# Side-chain substitutions in a minibinder against a Kribbella metallo-endopeptidase

## The starting interface

The starting design is an 81-residue helical minibinder set against an ImmA/IrrE family metallo-endopeptidase from Kribbella, whose sequence here may represent a single domain.

Target sequence: MSKESEKTRRLWVALRHQAQLKGFRVVVRSMEATASAYCDYGTKKVVISDRLNPADALARLAHEVGHVYLHTNLSLQDRGIREIEAELFAYAMLADHGIRPDDSLLHYIASWAMRVAPHAPEDLVGTISEQLVPATRQVSVQVHRYLRDHMQPARSGPAEPPFLPSDHDGPVL

Starting binder sequence: DVEEYLRKGGSSKIEEILDRWMAIMIIYKAVKRYREEYGIDVSDPEARREIVRRLMPKLKKKYPKLPDEDLEDLIYKVLDE

Backbone model:
């Protein structure tokens, strides 16, 4: 297994756990061709398309975990701002673990933000930073601790088993 | 290591990412102004070099922790769009 595939698998398991801490199950299943992922707050599910390759599935899971941690209260911001926050959260999670997303993603998010706040991007960044930084720090600490405590590199032991989902989780991609 | 990560504040990547994101938006505004108000053809190699020359001092002052190479890459990516 490549070092990149191992990073993807480890981060997937750790991020799934962060959703589980908030009562969400991660389910991988067939979806419409144009759909990739969503959060269902009523059923407490994060749904990821089974057509995504592992890297794209990880990015979509990270985005949905951003929603789980940033957007669970009633005082939600505009939908456009919420999606920007979730994308920046996902970018940071991947980057923190050496899975650097393409810089083009930051440029895409910037063009999107300029549509939302064309006159005062500094104010938008300030607003987003107030919510995003504490949530990203919280989840990053929890992910690092999880990886340390539950996913140590294998030694000369039995062959590493495949990931085993819980009864309520979908299969690992 | 978790302890070293926590000692550094646990958010160093997110703060850098926000700086890069803000820098991109500043560059977008400047390039849009050059194109629309001054009629500059941003595909012209001479114009591209001049835009970089004008923007780099401002970006370096505002984002001193970002490497010069990163700031230059951000400018060129906006110009390539």

All structures and effects on binding described here are computed, not measured.

Binder helix 2 supplies most of the interface. Its W21 sits among target I84, L88, I109, A110, A113, V125 and I128, flanked by the binder's nonpolar I14, I17, L18, M22, I24 and M25. Binder helix 1 rests on the target helix bearing S140, V141 and H144, while the end of helix 4 reaches target H107. Each round makes one or two substitutions in the template, meaning the best design so far.

## Helix 2 and the interface margins

Round 1 combines G10→L, in the loop before helix 2, with E81→S at the C-terminus, and the modelled interaction gets much weaker. G10 has no steady partner, whereas L10 lies against target D96, R137 and S140. Binder Y5 loses its hold on target S140 and H144, and S81 lacks the hydrogen bond that E81 makes to target H107. Crowding at the loop, the lost terminal bond or both could be responsible.

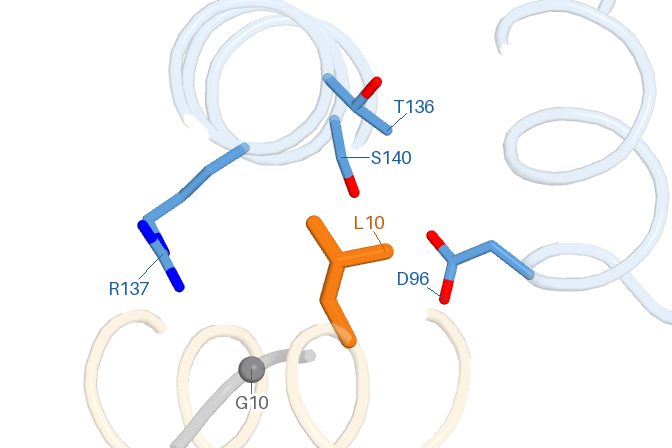
G10→L near target D96, R137 and S140, with the old binder laid onto the new pose, the old side chain gray, the new one orange and target residues blue. Only one of the repeated predictions is pictured each time, with dashes for its possible hydrogen bonds; some don't hold up in repeat predictions, and the text doesn't count them.

In round 2, L18→V in helix 2 and L71→I in helix 4 are predicted to impair binding. The pose shifts, position 18 trades target S129 for Y91, and binder I14 and W21 lose target A92 and I84, respectively. Position 71 has no steady target contact in either form. The shorter, β-branched valine may seat helix 2 less well, although an internal effect of I71 cannot be excluded.

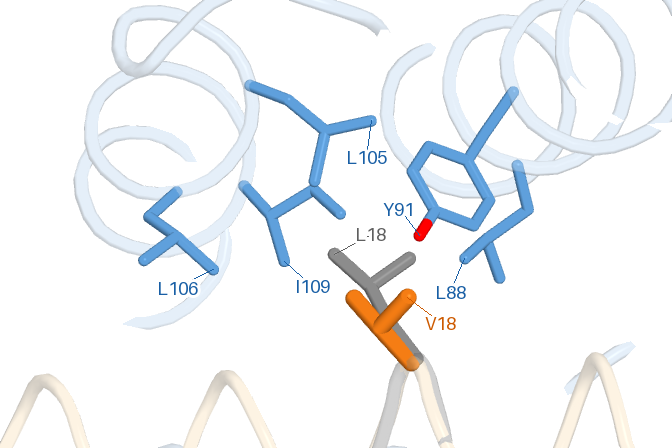
L18→V with target L88, Y91, L106 and I109, the old binder overlaid on the new pose.

Round 3 introduces G10→I and E81→Q, leaving the design less likely to bind, by the model. I10 settles against target S140 and V141, while Q81 only grazes target H107. Two salt bridges appear elsewhere, but binder V2 leaves target H144 and R148, and binder Y5 loses its hydrogen bond to target S140. As in round 1, bulk in the loop seems to disturb helix 1, an effect inseparable here from the loss of E81.

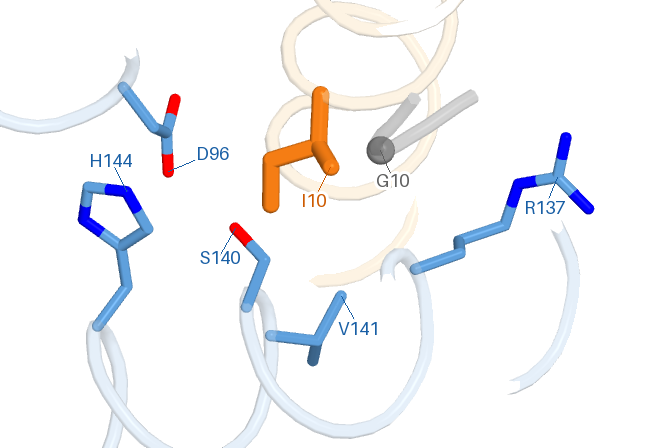
G10→I beside target S140, V141 and H144.

The substitutions of round 4, K13→R in helix 2 and L74→F in helix 4, are predicted to be harmless but bring no gain. R13 keeps the contact with target D96, adds a backbone hydrogen bond to it and reaches target A95, but also nears the like-charged target R100. F74 turns a faint contact with target H107 into packing against both H107 and D103. Repulsion may offset the added packing, and the starting design remains the template.

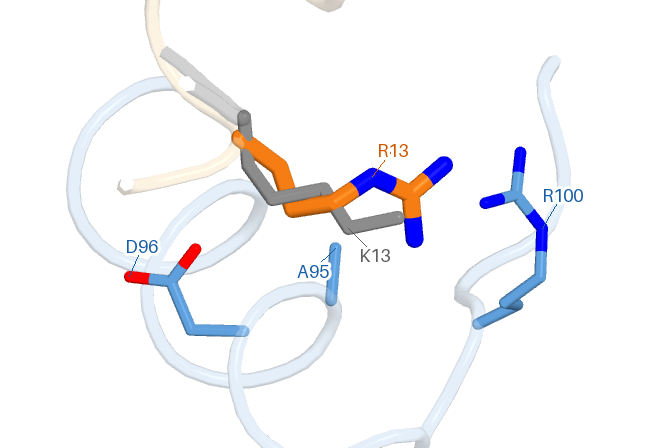
K13→R beside target A95, D96 and R100.

Round 5 pairs the loop substitution S11→H with L18→N and is predicted to be harmful. H11 retains the serine's contact with target R137 and adds a hydrogen bond. N18 only brushes target S129 and V133, where leucine rests against S129. A polar amide plausibly suits this largely nonpolar face poorly, though the pair does not isolate it.

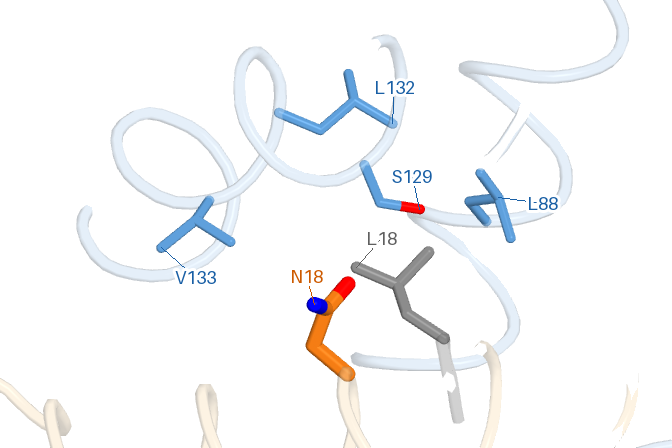
L18→N among target L88, S129, L132 and V133.

## Helix 1, the loop and neighboring helix 2

With L6→F alone in helix 1, round 6 makes the modelled interaction stronger. The local contacts do not explain why: leucine lies against target V141 and R145, whereas phenylalanine only skims V141. Elsewhere, binder Y5 loses its packing against target S140. F6 enters the template.

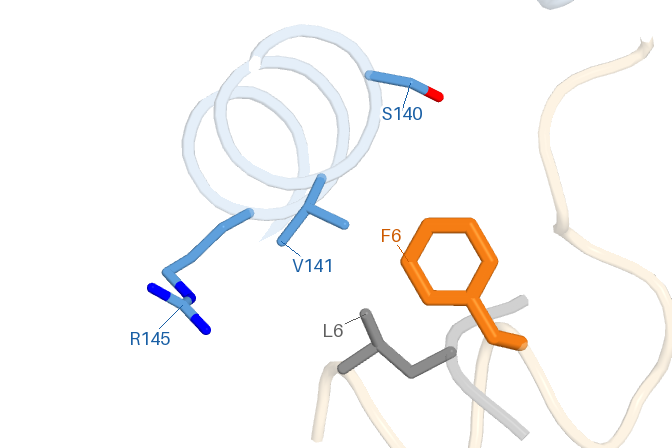
L6→F near target S140, V141 and R145.

Round 7 makes S11→G, and predicted binding is essentially unchanged. In this template S11 has no steady partner, and glycine makes only glancing contact with target D96 and S140. Binder S12 exchanges a hydrogen bond to target D96 for packing against target R137. The side chain at position 11 appears dispensable here, but the substitution is not kept.

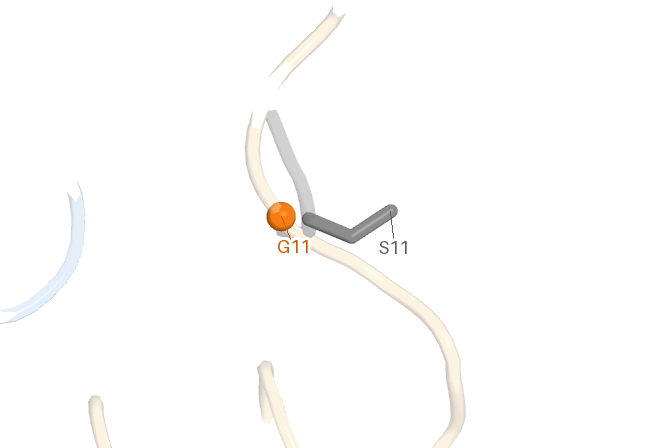
S11→G, with no target residue close enough to be drawn.

In round 8, E15→Y in helix 2 is predicted to impair binding. Glutamate forms a salt bridge with target R137. Tyrosine instead lies against target R137 and V133, while binder I14 loses its own contact with that valine. An aromatic ring appears to be a poor replacement for the complementary charge.

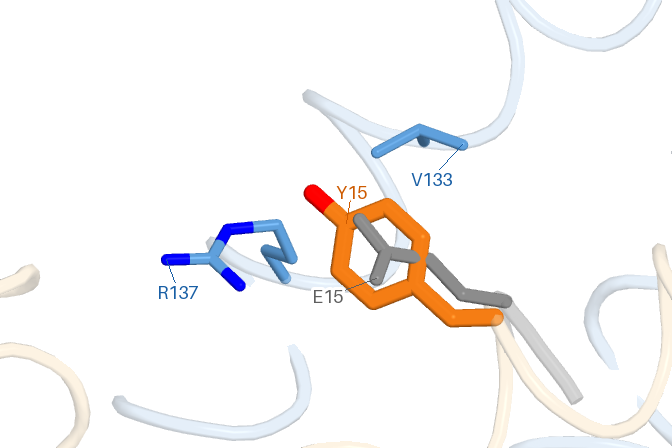
E15→Y beside target V133 and R137.

Round 9 combines S11→G with M25→L in helix 2, and the design is less likely to bind, by the model. L25 keeps the methionine's contacts with target A110, M114 and P121 but does not reach V125. G11 again grazes the target, binder S12 loses its bond to target D96, and binder W21 loses target I84. Since S11→G alone is neutral, the cost seems to lie with L25 or with the combination.

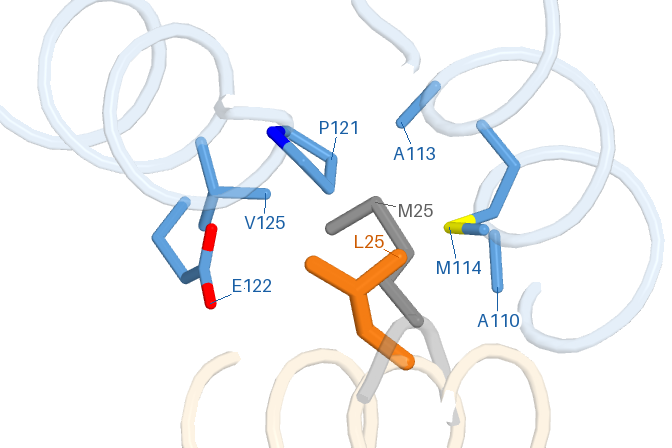
M25→L among target A110, M114, P121 and V125.

F6→S, the only substitution in round 10, is predicted to be harmful. Both side chains touch target V141 lightly, and serine also brushes target R145. Helix 1 gains polar contacts, but binder S12 and K13 lose hydrogen bonds to target D96, and binder I14 loses target V133. A large residue at position 6 may therefore matter through the placement of nearby segments.

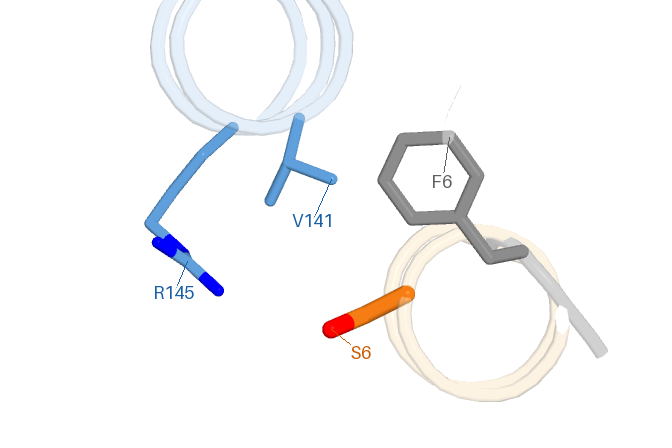
F6→S near target V141 and R145, the old binder superposed on the new pose.

## The target's H107–M114 surface and S129–R148 helix

Round 11 brings M25→L and L74→F together, and the modelled interaction gets stronger. L25 again gives up target V125 while holding A110, M114 and P121. F74 covers target D103 as well as H107, the leucine's only partner. The broader aromatic surface is a plausible source of the gain, but neither substitution is tested alone, and neither earlier pairing improves the prediction. Both join F6 in the template.

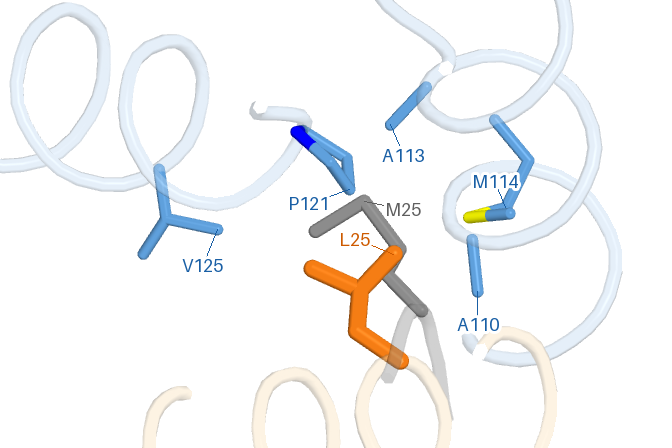
M25→L with target A110, A113, M114, P121 and V125.

In round 12, L18→N on its own is predicted to impair binding severely. Leucine has only light contact with target S129 and V133 in this template, and asparagine gains a hydrogen bond to S129. Farther along helix 2, however, I24 loses target A110 and Y28 loses target M114. The new bond probably fails to repay the cost of removing an amide from water, and the helix may sit less well.

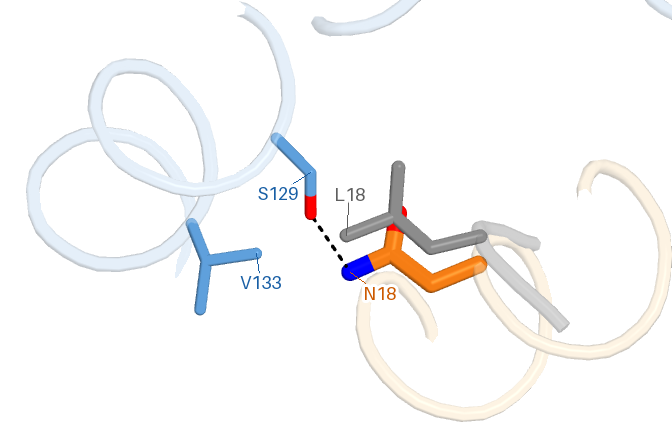
L18→N beside target S129 and V133.

Round 13 makes Y5→K in helix 1 and K77→D in helix 4, which weakens the modelled interaction. Y5 lies against target S140, V141 and H144, with hydrogen bonds to S140 and the V141 backbone. K5 keeps none of these steadily, whereas position 77 still meets target H107. Loss of the tyrosine is the more visible explanation, although the charge reversal may contribute.

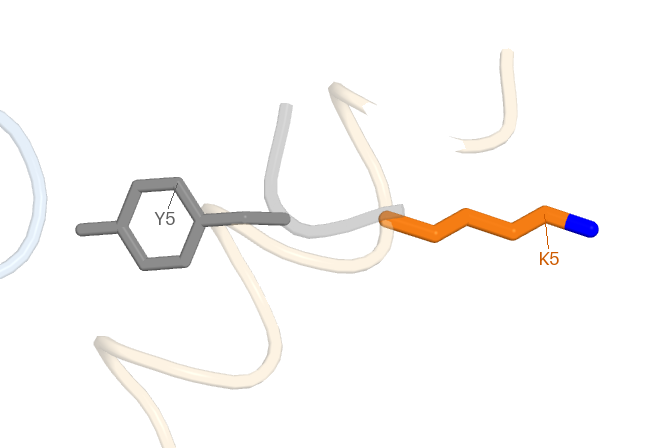
Y5→K, with the old binder laid onto the new pose and no target residue near enough to be drawn.

L18→A and Y28→H, both in helix 2, are together predicted to be harmful in round 14. Alanine, like leucine, skims target S129 and V133. H28 keeps the tyrosine's contacts with target A110 and M114, loses S111 and forms a hydrogen bond to H107. The contacts give no clear cause, but the other results at position 18 suggest that removing leucine is costly.

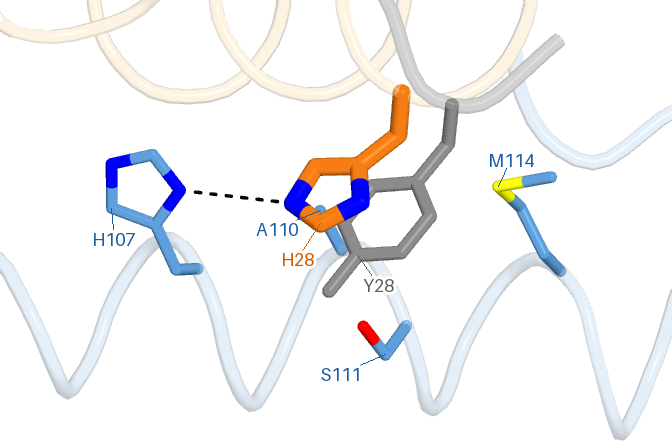
Y28→H among target H107, A110, S111 and M114.

Round 15 introduces F6→R and L25→I, and by the model the design is about as likely to bind as before. In this template F6 lies against target H144, R145 and R148, whereas R6 only brushes target R137 and V141. I25 retains target A110 and P121 but loses M114. The thinner contacts do not account for the unchanged result, and neither substitution is carried forward.

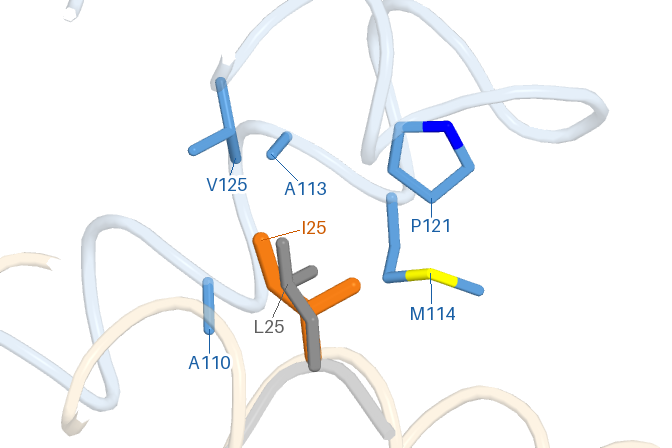
L25→I near target A110, M114 and P121.

In round 16, S11→G with Y28→K is predicted to improve binding. K28 preserves the tyrosine's packing against target A110 and M114, adds H107 and forms a hydrogen bond to S111. Lysine can lay its aliphatic stem on a surface while its amino group meets a polar partner. G11 lightly touches target D96, where serine has no steady contact, and binder W21 gains target I84, L106 and A113. The neutral result in round 7 points toward K28, though it comes from an earlier template and the two substitutions may cooperate. Both are kept.

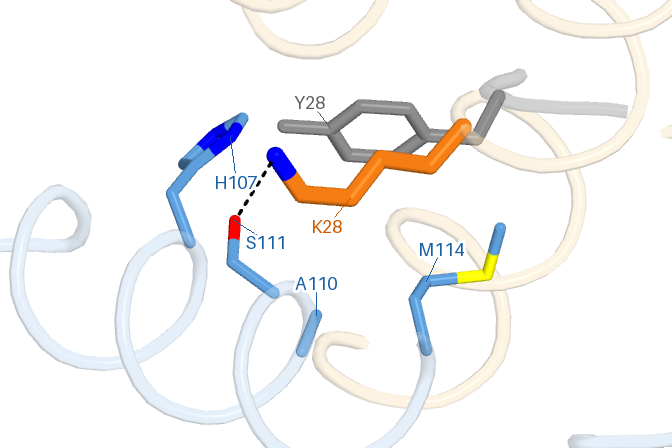
Y28→K among target H107, A110, S111 and M114.

## The whole interface

The best design comes from round 16 and carries L6→F, S11→G, M25→L, Y28→K and L74→F. Its modelled interaction is much stronger than that of the starting design, and its interface is predicted with confidence.

Final binder sequence: DVEEYFRKGGGSKIEEILDRWMAILIIKKAVKRYREEYGIDVSDPEARREIVRRLMPKLKKKYPKLPDEDLEDFIYKVLDE

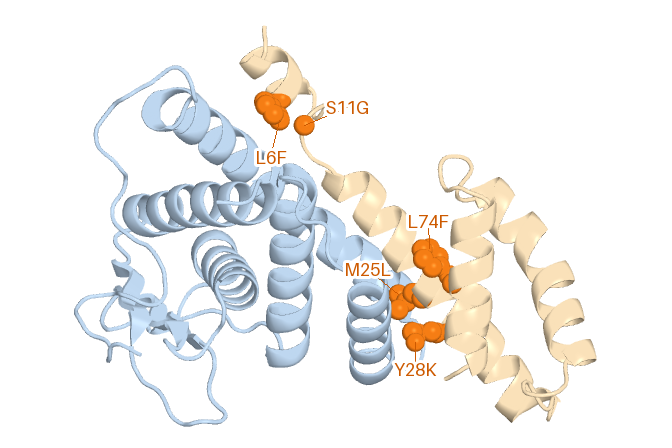
The final complex, with the target pale blue, the binder pale orange and the side chains that differ from the start as orange spheres.

The predictions favor a nonpolar face on binder helix 2, centered on W21 and supported by I14, I17, L18, M22, I24 and L25. Of these, only positions 18 and 25 are varied, so the roles of the others are inferred from contacts. Position 25 accommodates methionine, leucine or isoleucine, depending on the accompanying changes. Complementary charges border this face, with binder E15, E16, R20 and K29 pairing with target R137, R100, D103 and E122, respectively. On helix 1, E3 pairs with target R145 and R148.

Around target H107, the favored combinations place lysine at binder position 28 and phenylalanine at 74. At binder position 6, phenylalanine is preferred to leucine or serine, and arginine is tolerated alongside I25, which suggests that a large side chain helps.

The predictions argue most strongly against replacing L18 with asparagine, and the designs with smaller residues there also fare worse. They likewise disfavor trading the E15 salt bridge for tyrosine packing. On the weaker evidence of paired substitutions, they favor keeping G10, E81, Y5 and K77, and avoiding bulky side chains at position 10.